# Substitutions in a minibinder against a bacterial sensory transduction regulator

The surface this minibinder covers on its target, a bacterial sensory transduction regulator, comprises an exposed strand edge, a partly hydrophobic helix face with an acidic patch at one end, and the neighbouring loops. The 63-residue binder lays its extended N-terminal segment along the strand and two helices across the rest.

Target sequence: MPSWYELREHARTQYELDRTEDDWFSLLWTYESGRTQQIVVTRYESFDQEWVEFRSFVCKEADMNPRVALRRNADLGLGALALDEDGDYALIHRAPLATMDQDEFALPLRALATIADQMEIQQTARDEF

Starting binder: SRESQEILSIEEALRFILGVVARRIEAYERLIASGTATDVDKAKYATVVRQYALFEKQLRRLQ

A model of the two together, with the target as the first chain:
Amino acid sequence: MPSWYELREHARTQYELDRTEDDWFSLLWTYESGRTQQIVVTRYESFDQEWVEFRSFVCKEADMNPRVALRRNADLGLGALALDEDGDYALIHRAPLATMDQDEFALPLRALATIADQMEIQQTARDEF
Amino acid sequence: SRESQEILSIEEALRFILGVVARRIEAYERLIASGTATDVDKAKYATVVRQYALFEKQLRRLQ
């Protein structure tokens, strides 16, 4: 999928999109637990090329120790935890658009939501004990 | 062809992820064996092999 337009149209045919804008779109995954997890996919430019960012919320800054976040990053098969300027931990994956194929799009779309949901469960359990 | 977005178990989601990564591994192995793989292709191959190991570890922790 060499262009953002083609990627977004591909996503529209393969998934139910929640919101769609010129430079980003979102979708929701629903798990057996009844929890939902949002993925936001954003186009941006850097280093003279287009990039795709996959982003999913995990928890607030207060809910995860930074050392724990860094250790978790070492074991991630895809993505990384980051603190954003709003004080939210998010899982982020970024990749160049020009060489992205369908599996390189599909994998982070599913994996980030799954990892983020599992991390949120783990934080809740720790906080209760 | 539309992907299901509802009612996923974590185990089912991880098995889907492993399936995707396994297909990528097989495709890169064919490309390398054909002699047409670029250095970028070989780097991507190394990445997906590592991804498989890490997601498999995550699945084992659920079981």

The structures and all effects on binding are computed predictions, not measurements. Each step makes one substitution in the template, the best design so far.

## Step 1: I10W

I10W comes out ahead in the prediction and becomes the template. In the binder's first helix, I10 rests against target Y31 and T114. Tryptophan keeps Y31, trades T114 for D117, Q118 and I121, and hydrogen-bonds to D117. The wider reach of the indole probably outweighs a contact lost between binder F55 and target I115.

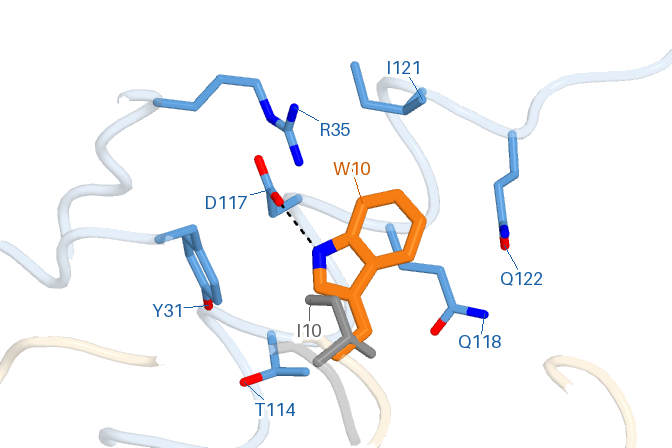
I10W, with the old side chain gray, the new one orange and target residues, including Y31, T114, D117, Q118 and I121, blue. These views use one predicted model apiece and draw its polar contacts as dashes; the discussion ignores those that don't recur across predictions.

## Step 2: F16I

F16I is expected to be a weaker binder. F16, also in the first helix, lies against target R110, and a branched aliphatic group may cover that arginine less well than a flat ring. The variant cannot be placed reliably, so its contacts are unknown.

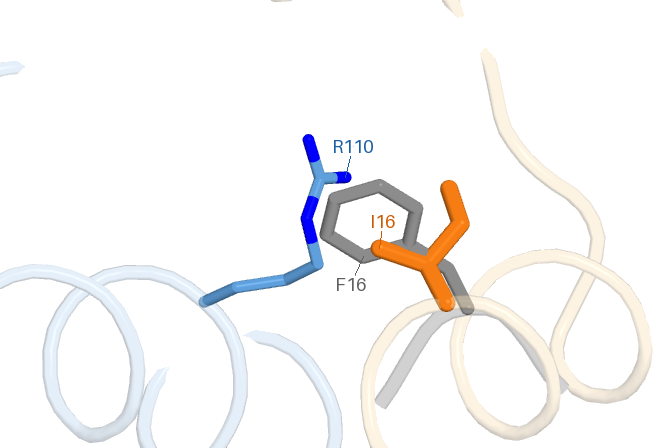
F16I beside target R110.

## Step 3: Q5H

With Q5H the modelled interaction gets much weaker. In the extended segment, Q5 nestles against target Y15, E16 and W29, hydrogen-bonds to the backbone of E16 and L28, and pairs its main chain with T30. Histidine yields no dependable pose; its ring presumably cannot reproduce the amide's bonding geometry.

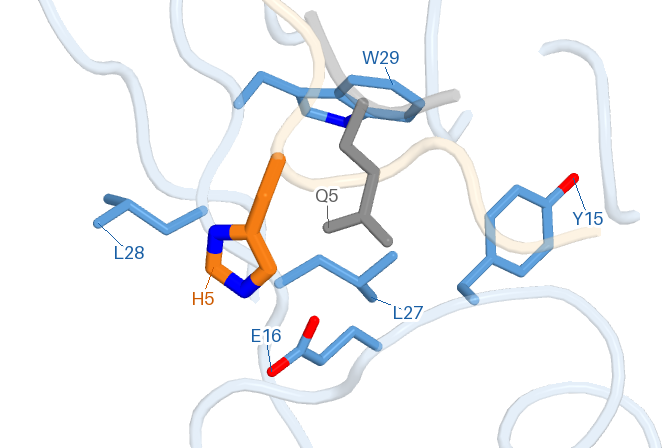
Q5H among target Y15, E16, L27, L28 and W29.

## Step 4: Q51Y

Q51Y is far inferior by the score. In the template, Q51 of the second helix only grazes target G77, L78 and L107, contacts too light to explain the drop. There may be no room for a ring, though the variant's placement is too uncertain to tell.

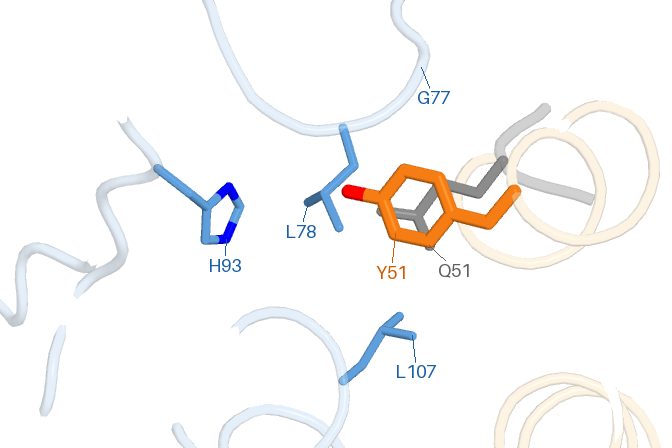
Q51Y near target G77, L78, H93 and L107.

## Step 5: F16L

F16L falls behind in the prediction, without a well-defined binding mode. Leucine is hydrophobic like the phenylalanine it replaces, so this again suggests that the contact with target R110 benefits from a ring.

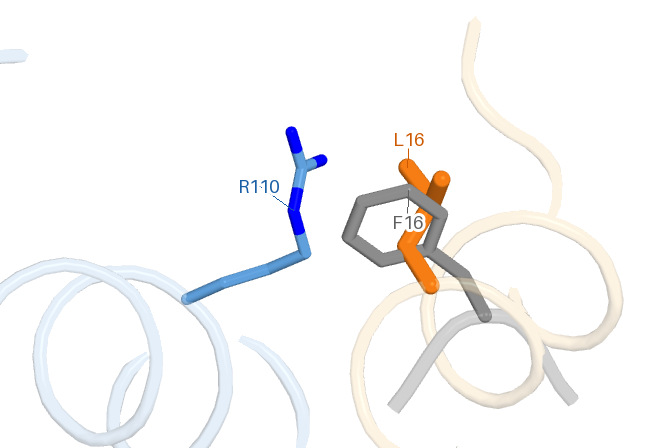
F16L next to target R110.

## Step 6: K44R

The modelled interaction weakens with K44R. From the second helix, K44 forms a salt bridge with target E104 and a hydrogen bond to the T99 backbone. Arginine preserves the charge but leaves the pose uncertain, so lysine's compact ammonium group may fit better between these partners.

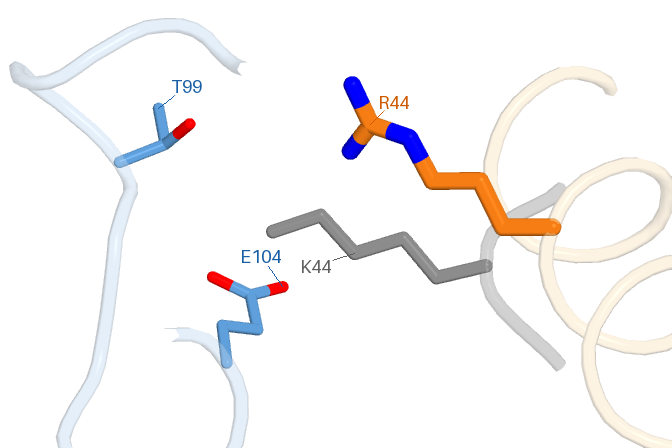
K44R with target T99 and E104.

## Step 7: K57A

K57A comes out about level in the prediction, and the template keeps its lysine. Alanine gives up a salt bridge from the second helix to target D75 and makes no persistent contact instead. That ion pair apparently contributes little, as is common where water competes for the charges.

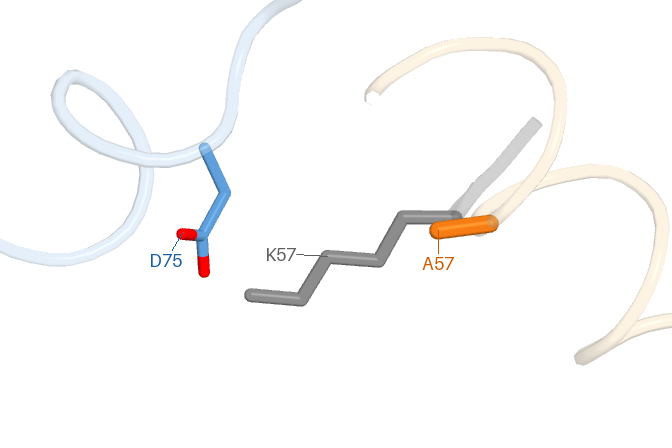
K57A opposite target D75.

## Step 8: R24G

R24G is inferior by the score, and its docking is unresolved. R24 reaches from the first helix to form salt bridges with target D101, D103 and E104. Glycine removes the charge that complements this acidic patch and may also loosen the helix.

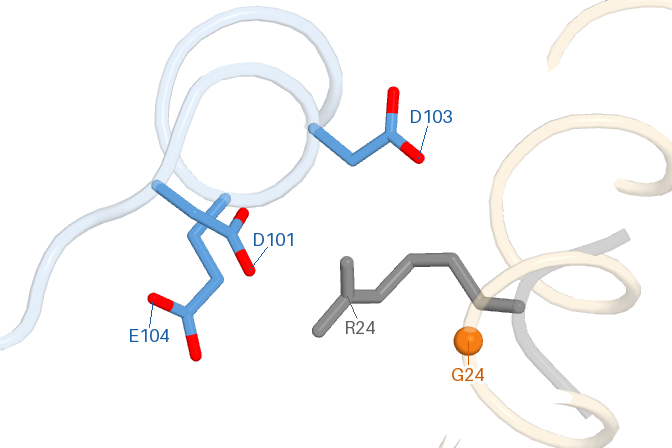
R24G facing target D101, D103 and E104.

## Step 9: E3R

Weaker binding is expected from E3R. Binder E3 pairs its backbone with target Q14 and leans on Y15. Arginine could in principle do both, and there is no trustworthy pose to explain the loss. Repulsion from target R110, which E3 bridges in the starting design, is one possibility.

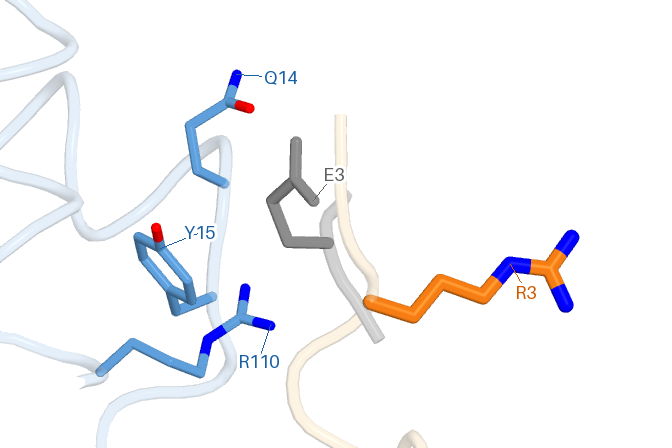
E3R near target Q14, Y15 and R110.

## Step 10: Q5K

Q5K lands far behind in the prediction, with no settled position on the target. Glutamine both donates and accepts hydrogen bonds, whereas the lysine side chain only donates, which probably suits the backbone of target E16 and L28 poorly.

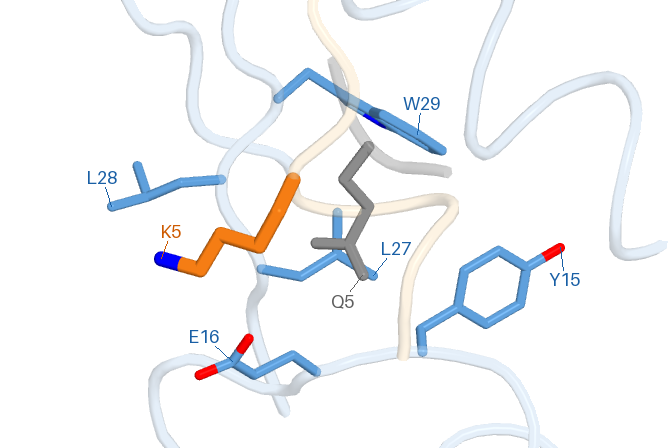
Q5K with target Y15, E16, L27, L28 and W29.

## Step 11: Q51R

Q51R makes the modelled interaction weaker and leaves the new contacts undetermined. Arginine, like tyrosine, is larger than glutamine, so both results are consistent with limited space beside target G77, L78 and L107.

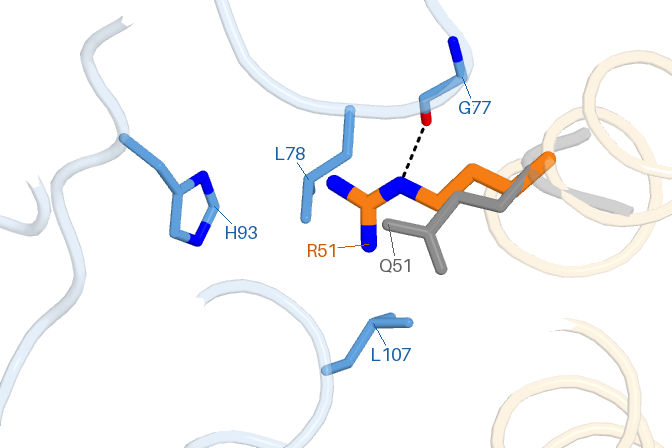
Q51R alongside target G77, L78, H93 and L107.

## Step 12: Q5W

Q5W is expected to be a much weaker binder, and it cannot be docked with confidence. Histidine, lysine and tryptophan differ widely, yet all cost heavily here. The likely common cause is loss of an amide sized to bond with the backbone of target E16 and L28.

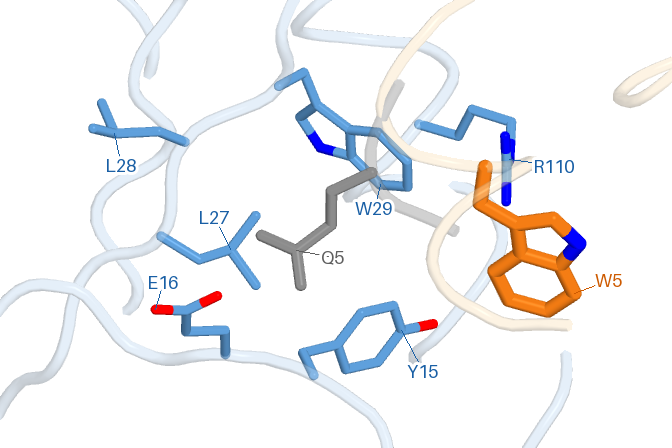
Q5W laid onto the earlier design's pose, with target Y15, E16, L27, L28, W29 and R110.

## Step 13: W10E

By the score, W10E is inferior to the template. It removes the indole that touches target Y31, D117, Q118 and I121. No reliable pose emerges, but a carboxylate would offer less packing surface and could repel D117, to which tryptophan hydrogen-bonds.

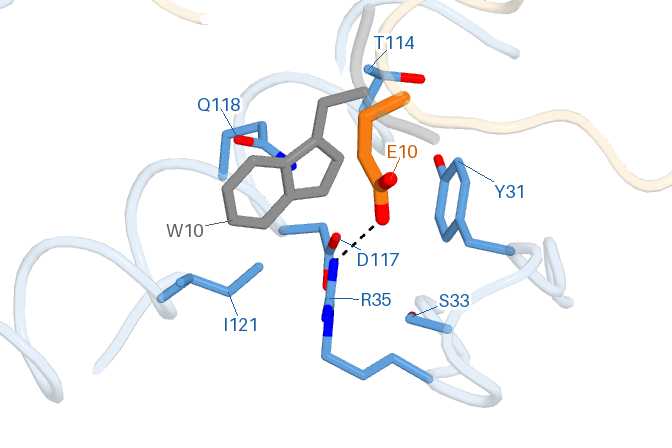
W10E amid target residues including Y31, D117, Q118 and I121.

## Step 14: F16H

With F16H the modelled interaction gets stronger, and the substitution joins I10W in the template. Histidine still lies against target R110 and adds a hydrogen bond to it. Together with the isoleucine and leucine results, this suggests a preference for a flat ring, better still a polar one.

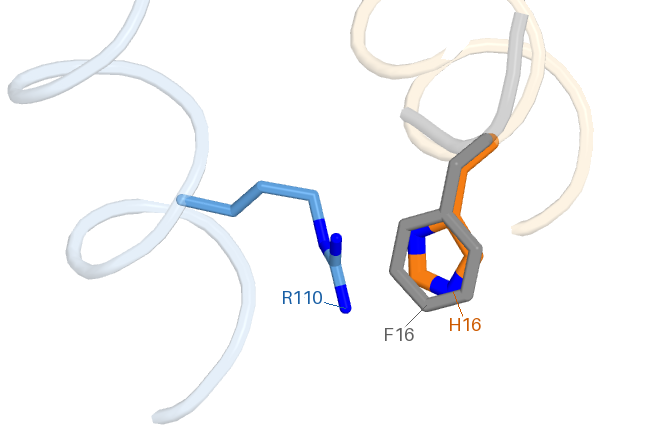
F16H and target R110.

## Step 15: F55W

F55W comes out far behind in the prediction. Tryptophan retains this second-helix position's contacts with target G77, L78 and A111 and adds I115, while binder R23 gains a salt bridge to target D103. However, binder W10 loses target Y31 and D117, including the hydrogen bond. The larger ring may shift how the helices sit, although the contacts alone do not explain so large a drop.

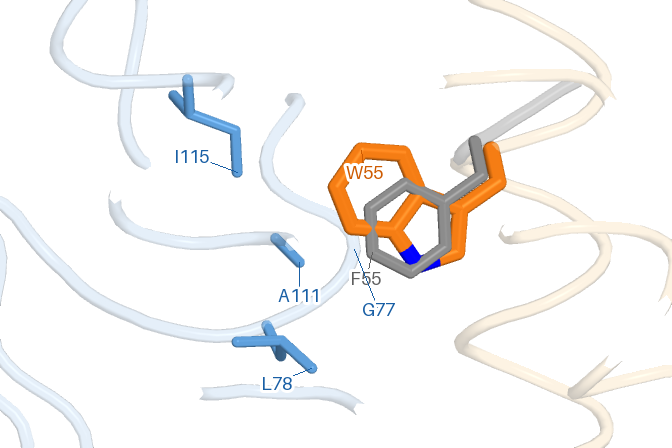
F55W against target G77, L78, A111 and I115.

## Step 16: L8F

L8F leaves the modelled interaction essentially unchanged and is not carried forward. Just before the first helix, leucine and phenylalanine alike merely brush target E32, so the ring seems to find nothing extra to hold.

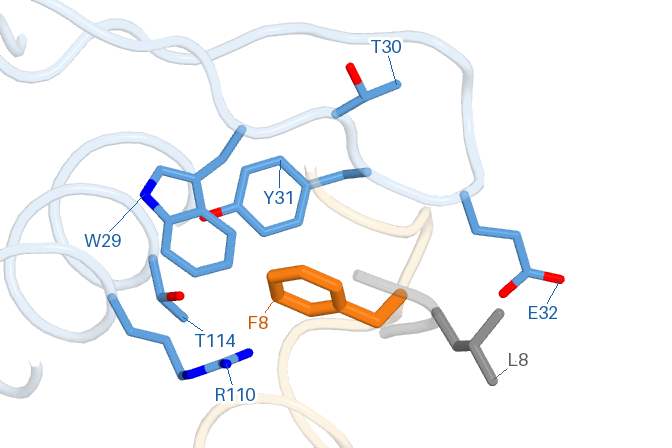
L8F near target W29, T30, Y31, E32, R110 and T114.

## Step 17: A13F

A13F is superior by the score and is kept. In the first helix, alanine reaches only target T114, whereas phenylalanine spreads over R110, A111, T114 and I115, probably filling unused space on that helix face. Target R110 also gains backbone hydrogen bonds from binder S4 and E6 and packing from binder L8. In exchange, binder I7 loses its backbone bond to target E32, and binder W10 loses its contact with target Y31 and its hydrogen bond to D117.

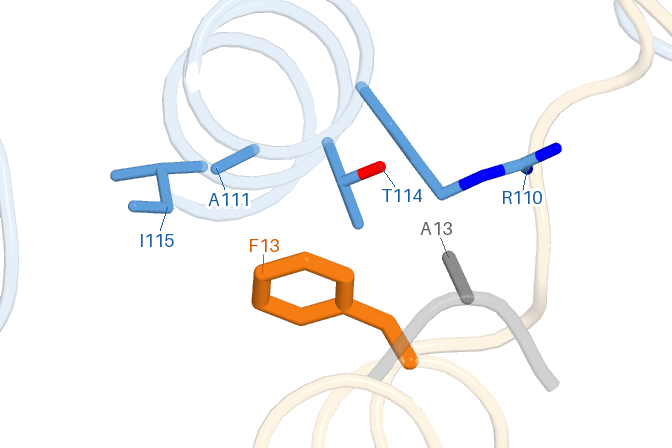
A13F over target R110, A111, T114 and I115.

## The resulting design: I10W/A13F/F16H

The best design of the series carries I10W/A13F/F16H. It comes out far ahead of the start in the prediction, with a confidently modelled interface.

Final binder: SRESQEILSWEEFLRHILGVVARRIEAYERLIASGTATDVDKAKYATVVRQYALFEKQLRRLQ

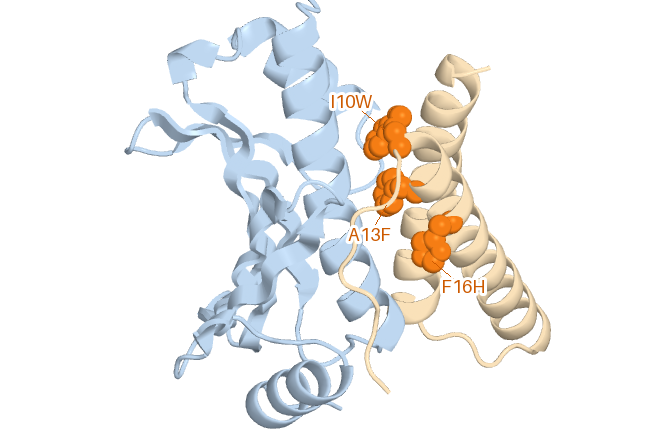
The whole final complex, target pale blue and binder pale orange, with the side chains of I10W/A13F/F16H as orange spheres.

## What this target wants from a binder

Along the strand edge, the predictions favor an extended segment that pairs with the backbone of target T30, with glutamine at binder position 5 bonding to target E16 and L28. On the helix face around target T114 and I115, they favor large aromatics at binder positions 10 and 13. Histidine is the preferred residue tried at binder position 16, though its contact with target R110 no longer appears in the final model. At the target's acidic patch they favor binder R24 and K44, whereas the K57 salt bridge to target D75 looks dispensable.

Added bulk pays only in some places. Beside target G77 and L78, the predictions favor keeping binder Q51 and F55 over the larger residues tried. They also argue against replacing binder Q5, and against an aliphatic residue at 16, glutamate at 10, glycine at 24, or arginine at 3 or 44.